Replacements in a minibinder against a Lysobacter ruishenii antitoxin

The starting design was a 66-residue, three-helix minibinder set against a mostly helical face of the Xre/MbcA/ParS-like toxin-binding domain-containing antitoxin protein from Lysobacter ruishenii. All structures and outcomes here were predicted computationally, with no experimental check.

Target sequence: MDGADGTASEVAPGEVLAKAVGRAAAWLGLSDQELLQALELQAPSGELEAGSTAWHSALSLIHLAYRLEHLAGDQHGAQQWLRGSNVGLGRPPIERLVEPGGASALLDYTHTFYR

Starting design: SPSTESMKRFMSKIFDPEDVVAFALILARARRKSDEDDDDDDDSSRSLRFIARMAAAVLKVLKEEE

The predicted pose of the binder on its target:
Amino acid sequence: MDGADGTASEVAPGEVLAKAVGRAAAWLGLSDQELLQALELQAPSGELEAGSTAWHSALSLIHLAYRLEHLAGDQHGAQQWLRGSNVGLGRPPIERLVEPGGASALLDYTHTFYR
Amino acid sequence: SPSTESMKRFMSKIFDPEDVVAFALILARARRKSDEDDDDDDDSSRSLRFIARMAAAVLKVLKEEE
């Protein structure tokens, strides 16, 4: 139970990103396991190493969350989009999200919709 | 195109207000990496640039409220 992460003057950027992506995942309705898969992590981490796959996936996931809010109008719509059938992808977007590179791939997909 | 208010509203949902400055530090470190970015880091660079714009918008509003 690590609610207070330390507010020391030298907060590591990877800790901030780990917190932010966790909140973005919760906003999207991802389970803990889905988040781990999206970040390509085996276990929860309180800090993401800069340059790592998890770091890049986290940036992409936060970006995706923002985009889905805009496309869907609200949180519920974004969550429904992730889990509903999607003709363009051929499967629910959540299935792609939890595969390697999923957040980036969904950004590519949604970008072509709204160019 | 995202607006400043849209970015600020979203950022306040996923970042603690006290993390915004630390988020700017994330951007500073990532900028050193992006010096090598022209083509093979395009996906990660896109999200980094987007998030950098969001952080800048939030920092600007916070400065103006002082």

The binder's helices 1 and 3 met around target Ile62 and Tyr66, with helix 3 running on toward target Ser104 and Asp108. The loop after helix 1 and part of helix 2 covered the target from Val11 to Arg23. This design was the first lead.

1. The F10W/F50Q variant was predicted to bind less tightly than the current lead. The binder's Phe10 had rested on target Ala65 and Tyr66, and its Phe50 on target His63 and Tyr66. The variant could not be placed reliably. Tryptophan may have crowded the site, or polar glutamine may have covered it poorly; the two effects could not be separated.

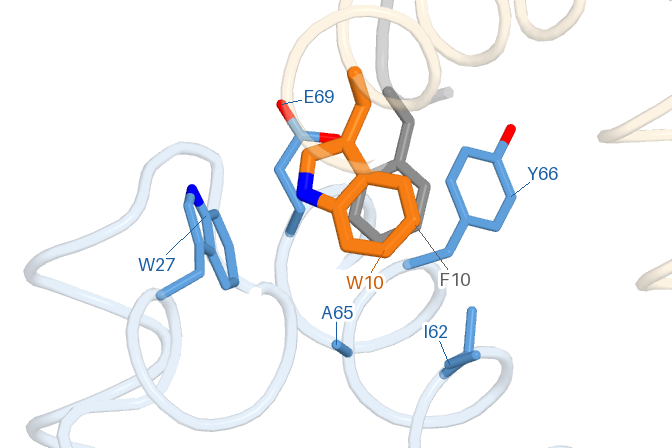
F10W near target Ile62, Ala65 and Tyr66, with the old side chain gray, the new one orange and target residues blue. Here and below, any dashes link polar atoms that lie close in one sampled model; the text counts only contacts that most of the models share.

2. Predicted affinity following I26R/S44I turned out about the same. Arg26 kept isoleucine's contact with target Pro13 and added a salt bridge to target Glu10, while Ile44 lay against target His56 as serine had. The binder's Arg46 lost its hold on target Ser104 and Leu107, so gains and losses may have cancelled. Neither replacement was kept.

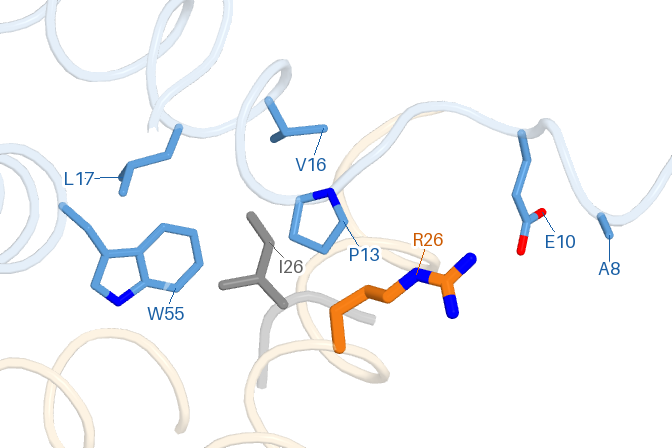
I26R with target Glu10, Pro13 and Trp55.

3. With P2Q in place, modelled binding stayed roughly level. Pro2, at the start of helix 1, had touched target Tyr66, whereas glutamine found no lasting partner. That contact seemed dispensable, and the lead stood.

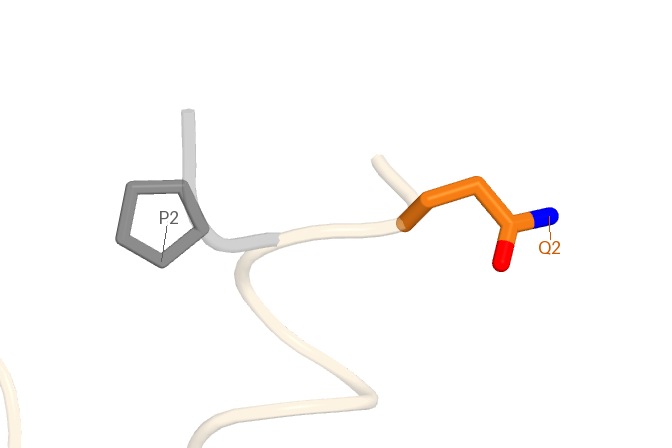
P2Q, with the old binder laid onto the new pose and no target residue close enough to draw.

4. The D43G variant was expected to bind about as well as the current lead. Asp43, in helix 3, had hydrogen-bonded to target Ser104 while sitting near the like charge of target Asp108. Glycine removed both the bond and the repulsion, perhaps an even trade, and was not adopted.

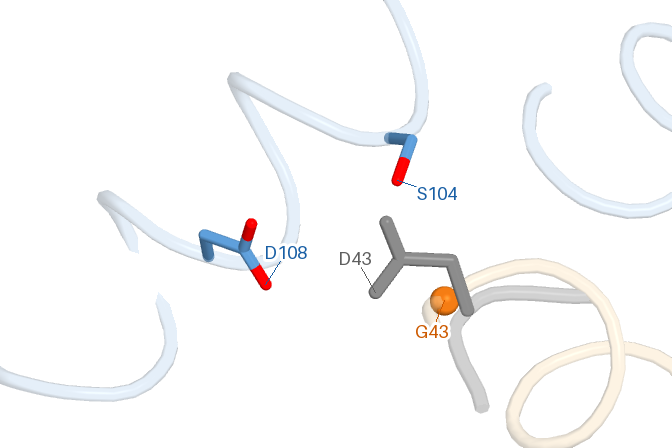
D43G beside target Ser104 and Asp108.

5. Computed affinity following F15N turned out lower. Phe15, in the binder's loop, had covered target Val16 and Ala20, and with asparagine no dependable pose emerged. A polar amide was probably a poor match for that nonpolar patch.

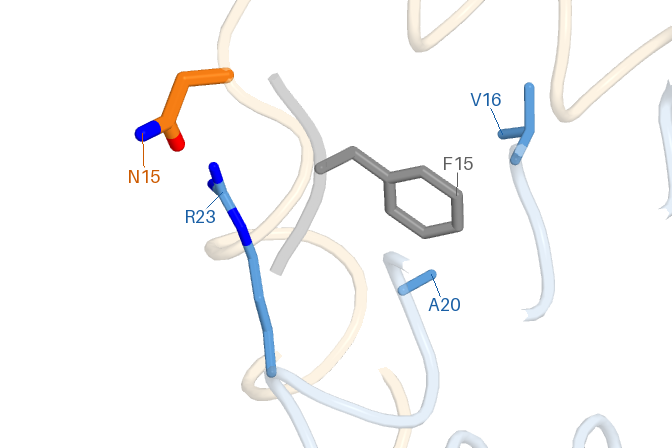
F15N laid onto the earlier design's pose, near target Val16, Ala20 and Arg23.

6. With D43P/S47A in place, predicted binding held about steady. Pro43 leaned on target Ser104 and Asp108 in place of aspartate's hydrogen bond. Ser47 had sat against target Leu59 and bonded to target His63, but alanine only grazed them. The binder's Arg46 again let go of target Ser104 and Leu107. These hydrogen bonds appeared expendable here, and the lead was unchanged.

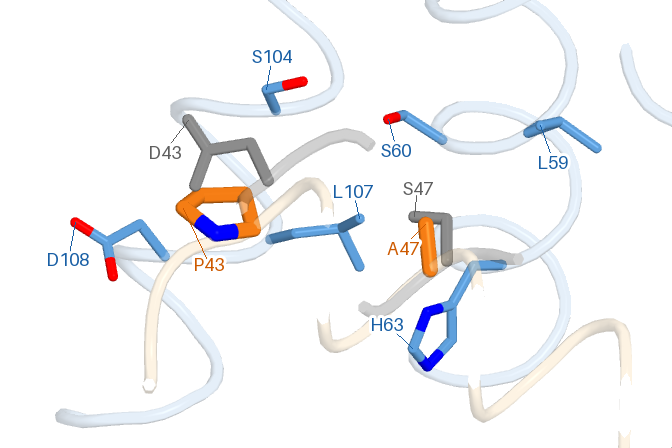
D43P/S47A with target Leu59, His63, Ser104 and Asp108.

7. The R29I variant was modelled as binding about as tightly as the current lead. Neither side chain at this helix 2 position engaged the target steadily. The same Arg46 contacts disappeared without evident cost, and the replacement was dropped.

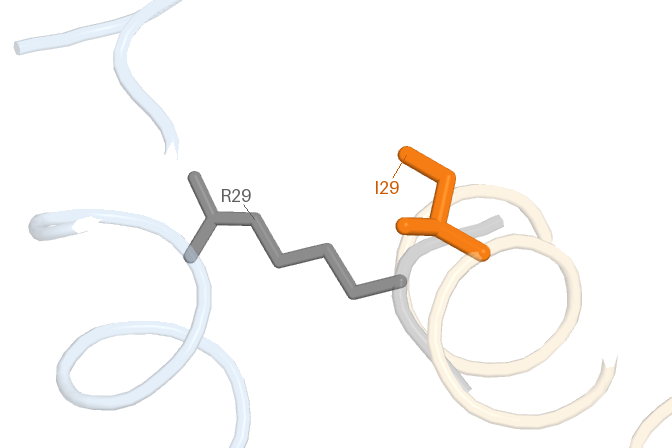
R29I, with the old binder laid onto the new pose and no target residue within drawing range.

8. Expected affinity following K33E was essentially unchanged. Lys33, further along helix 2, had no regular partner, and glutamate merely brushed target Ala50. Charge seemed to matter little at this edge, so lysine stayed.

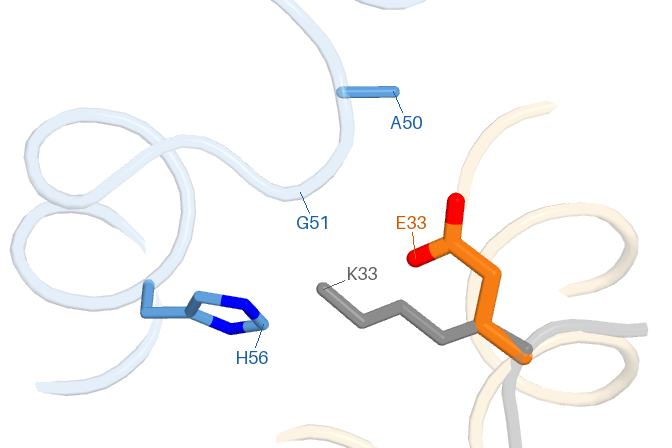
K33E near target Ala50, Gly51 and His56.

9. With I26Y in place, predicted binding rose sharply. Isoleucine had reached only target Pro13, while tyrosine spanned Pro13 and target Trp55. The binder's Phe23 also settled onto Pro13. Aromatic rings stack well against proline and tryptophan, which plausibly anchored helix 2. This design became the current lead.

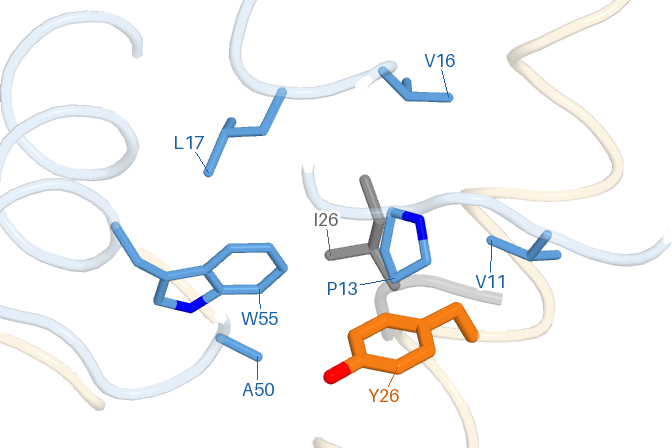
I26Y among target Pro13, Val16, Leu17 and Trp55.

10. The I51S variant was predicted to bind more weakly than the current lead. Ile51, in helix 3, had nestled against target Leu59 and Ile62, whereas serine hardly reached Leu59. The binder's Ser47 and Leu48 lost contacts too, although its Phe23 and Phe50 gained some. A small polar residue probably left this hydrophobic spot underfilled.

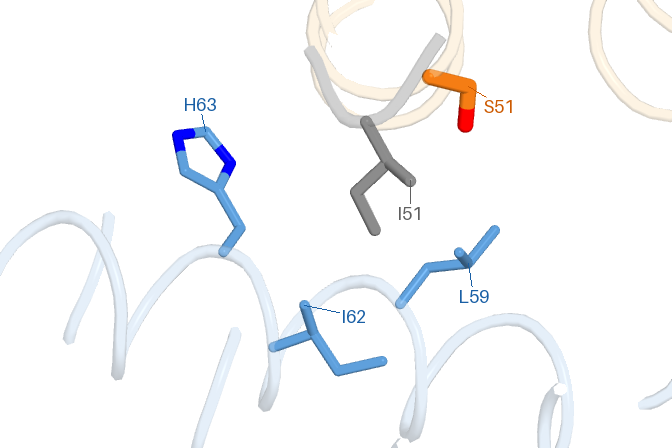
I51S facing target Leu59, Ile62 and His63.

11. Modelled affinity following F10N/R46M turned out far lower. Phe10 had covered target Ile62, Ala65 and Tyr66. Arg46 had touched target His63 and Leu107, bonded to target Ser104 and paired with target Asp108. No trustworthy pose remained. Asparagine gave up a hydrophobic ring and methionine a positive charge, and either loss or both could have been responsible.

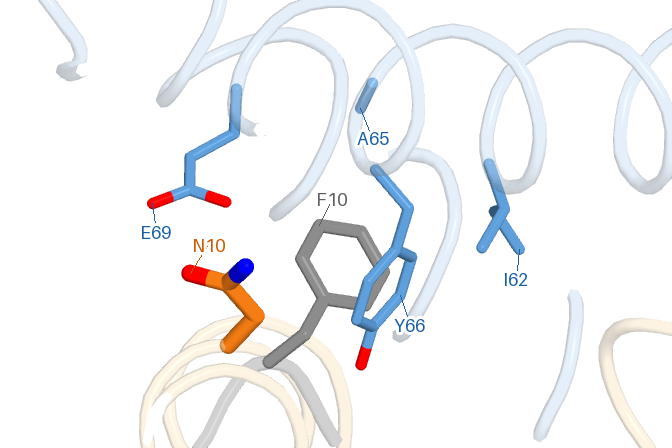
F10N with target Ile62, Ala65, Tyr66 and Glu69.

12. With K13L/S47G in place, computed binding fell. Lys13, in helix 1, had lain against target Trp27 and formed a salt bridge with target Glu69; leucine only skimmed target Arg23 and Trp27. Gly47 lost serine's bond to target His63, and the binder's Ser6 lost its bond to target Tyr66. Since the design with Ala47 had held level, the missing salt bridge or glycine's tendency to loosen helices seemed likelier causes, though neither was isolated.

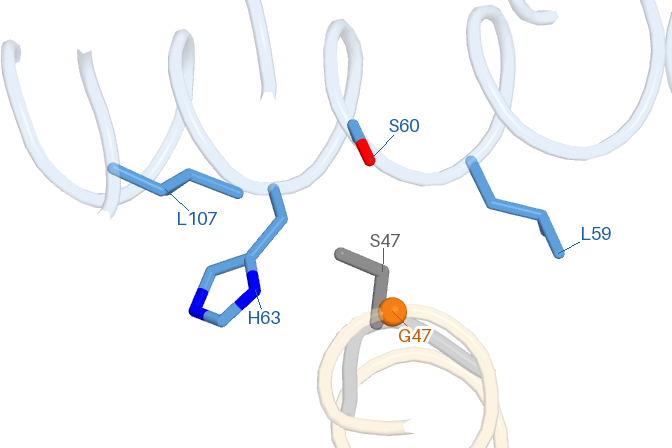
S47G near target Leu59, Ser60 and His63.

13. The F15V variant was expected to bind more tightly than the current lead. Valine made only light contact with target Val16, Ala20 and Arg23, less than phenylalanine's firm seat on Val16 and Ala20. Elsewhere, the binder's Tyr26 switched from packing against target Trp55 to hydrogen-bonding with it, its Ala30 reached Trp55, and its Ala22 and Phe23 gave up contacts. Unlike asparagine, valine kept the position nonpolar, and its smaller size may have let helix 2 reseat. It was carried forward.

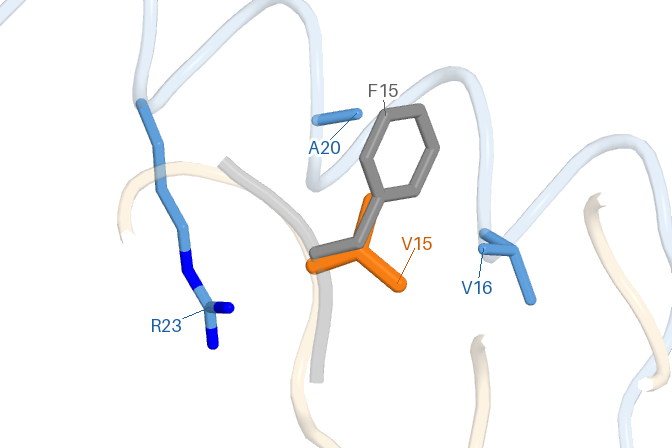
F15V beside target Val16, Ala20 and Arg23.

14. Predicted affinity following S6R/A22T turned out higher. Ser6 had bonded to target Tyr66, while the longer arginine lay along that ring and bonded to target His70. Thr22 reached target Pro13, where alanine had lacked a steady contact. The binder's Phe23 gained target Ala20, while its Asp43 and Ile51 lost contacts. Either replacement could have supplied the benefit, and both entered the lead.

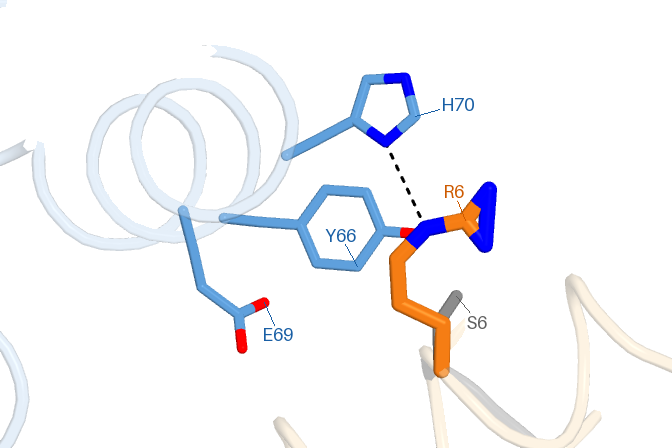
S6R with target Tyr66, Glu69 and His70.

15. With F50L in place, modelled binding dropped. Leucine touched target His63 and Tyr66 just as phenylalanine had, so the partners alone did not explain the result. A flat ring may fit those aromatic side chains better. The binder's Phe23 also left target Ala20, and its Arg46 lost its bonds to target Ser104. Phe50 was retained.

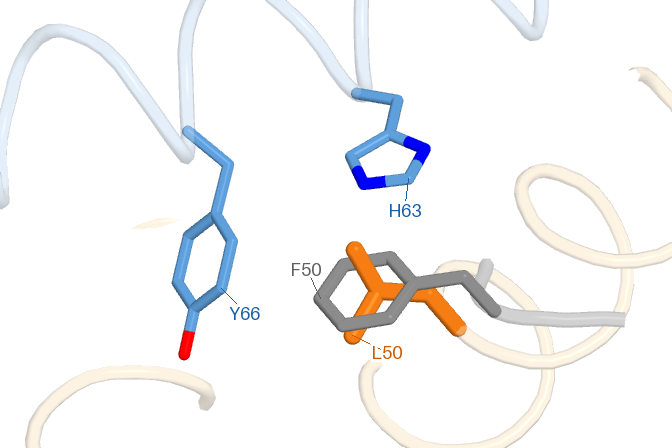
F50L against target His63 and Tyr66.

16. The Y26I variant was predicted to bind much less tightly than the current lead. The restored isoleucine touched target Pro13, Val16, Leu17 and Trp55, but could not make tyrosine's hydrogen bond to Trp55, and the binder's Ala30 lost that residue too. Having more neighbours apparently did not make up for the ring and its hydroxyl, so Tyr26 stayed.

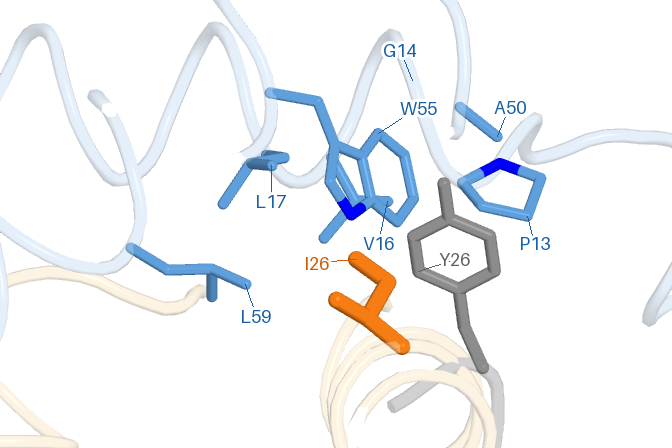
Y26I among target Pro13, Val16, Leu17 and Trp55.

The best design overall was design 14, carrying S6R/F15V/A22T/I26Y. It had a confidently modelled interface and was predicted to bind far better than the start.

Final sequence: SPSTERMKRFMSKIVDPEDVVTFALYLARARRKSDEDDDDDDDSSRSLRFIARMAAAVLKVLKEEE

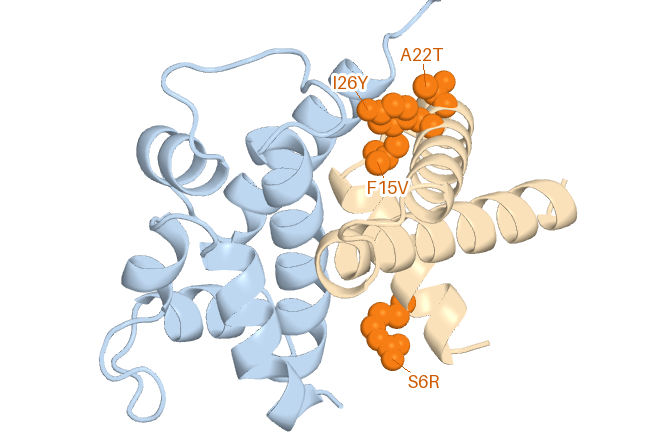
The final complex, with the target pale blue, the binder pale orange and side chains that differ from the start as orange spheres.

The predictions favored, most clearly, tyrosine at binder position 26 against target Pro13 and Trp55. They also favored Phe50 on target His63 and Tyr66, a hydrophobic side chain at 51 by target Ile62, and a small nonpolar one at 15. Support for Phe10, Thr22 and the positive residues Arg6, Lys13 and Arg46 (facing target His70, Glu69 and Asp108, respectively) came only from paired replacements. Binder positions 2, 29, 33 and 43 tolerated the changes tried. The things to avoid were small polar residues at 15 and 51, aliphatic substitutes for the rings at 26 and 50 and, less certainly, replacing Phe10 or putting glycine at 47.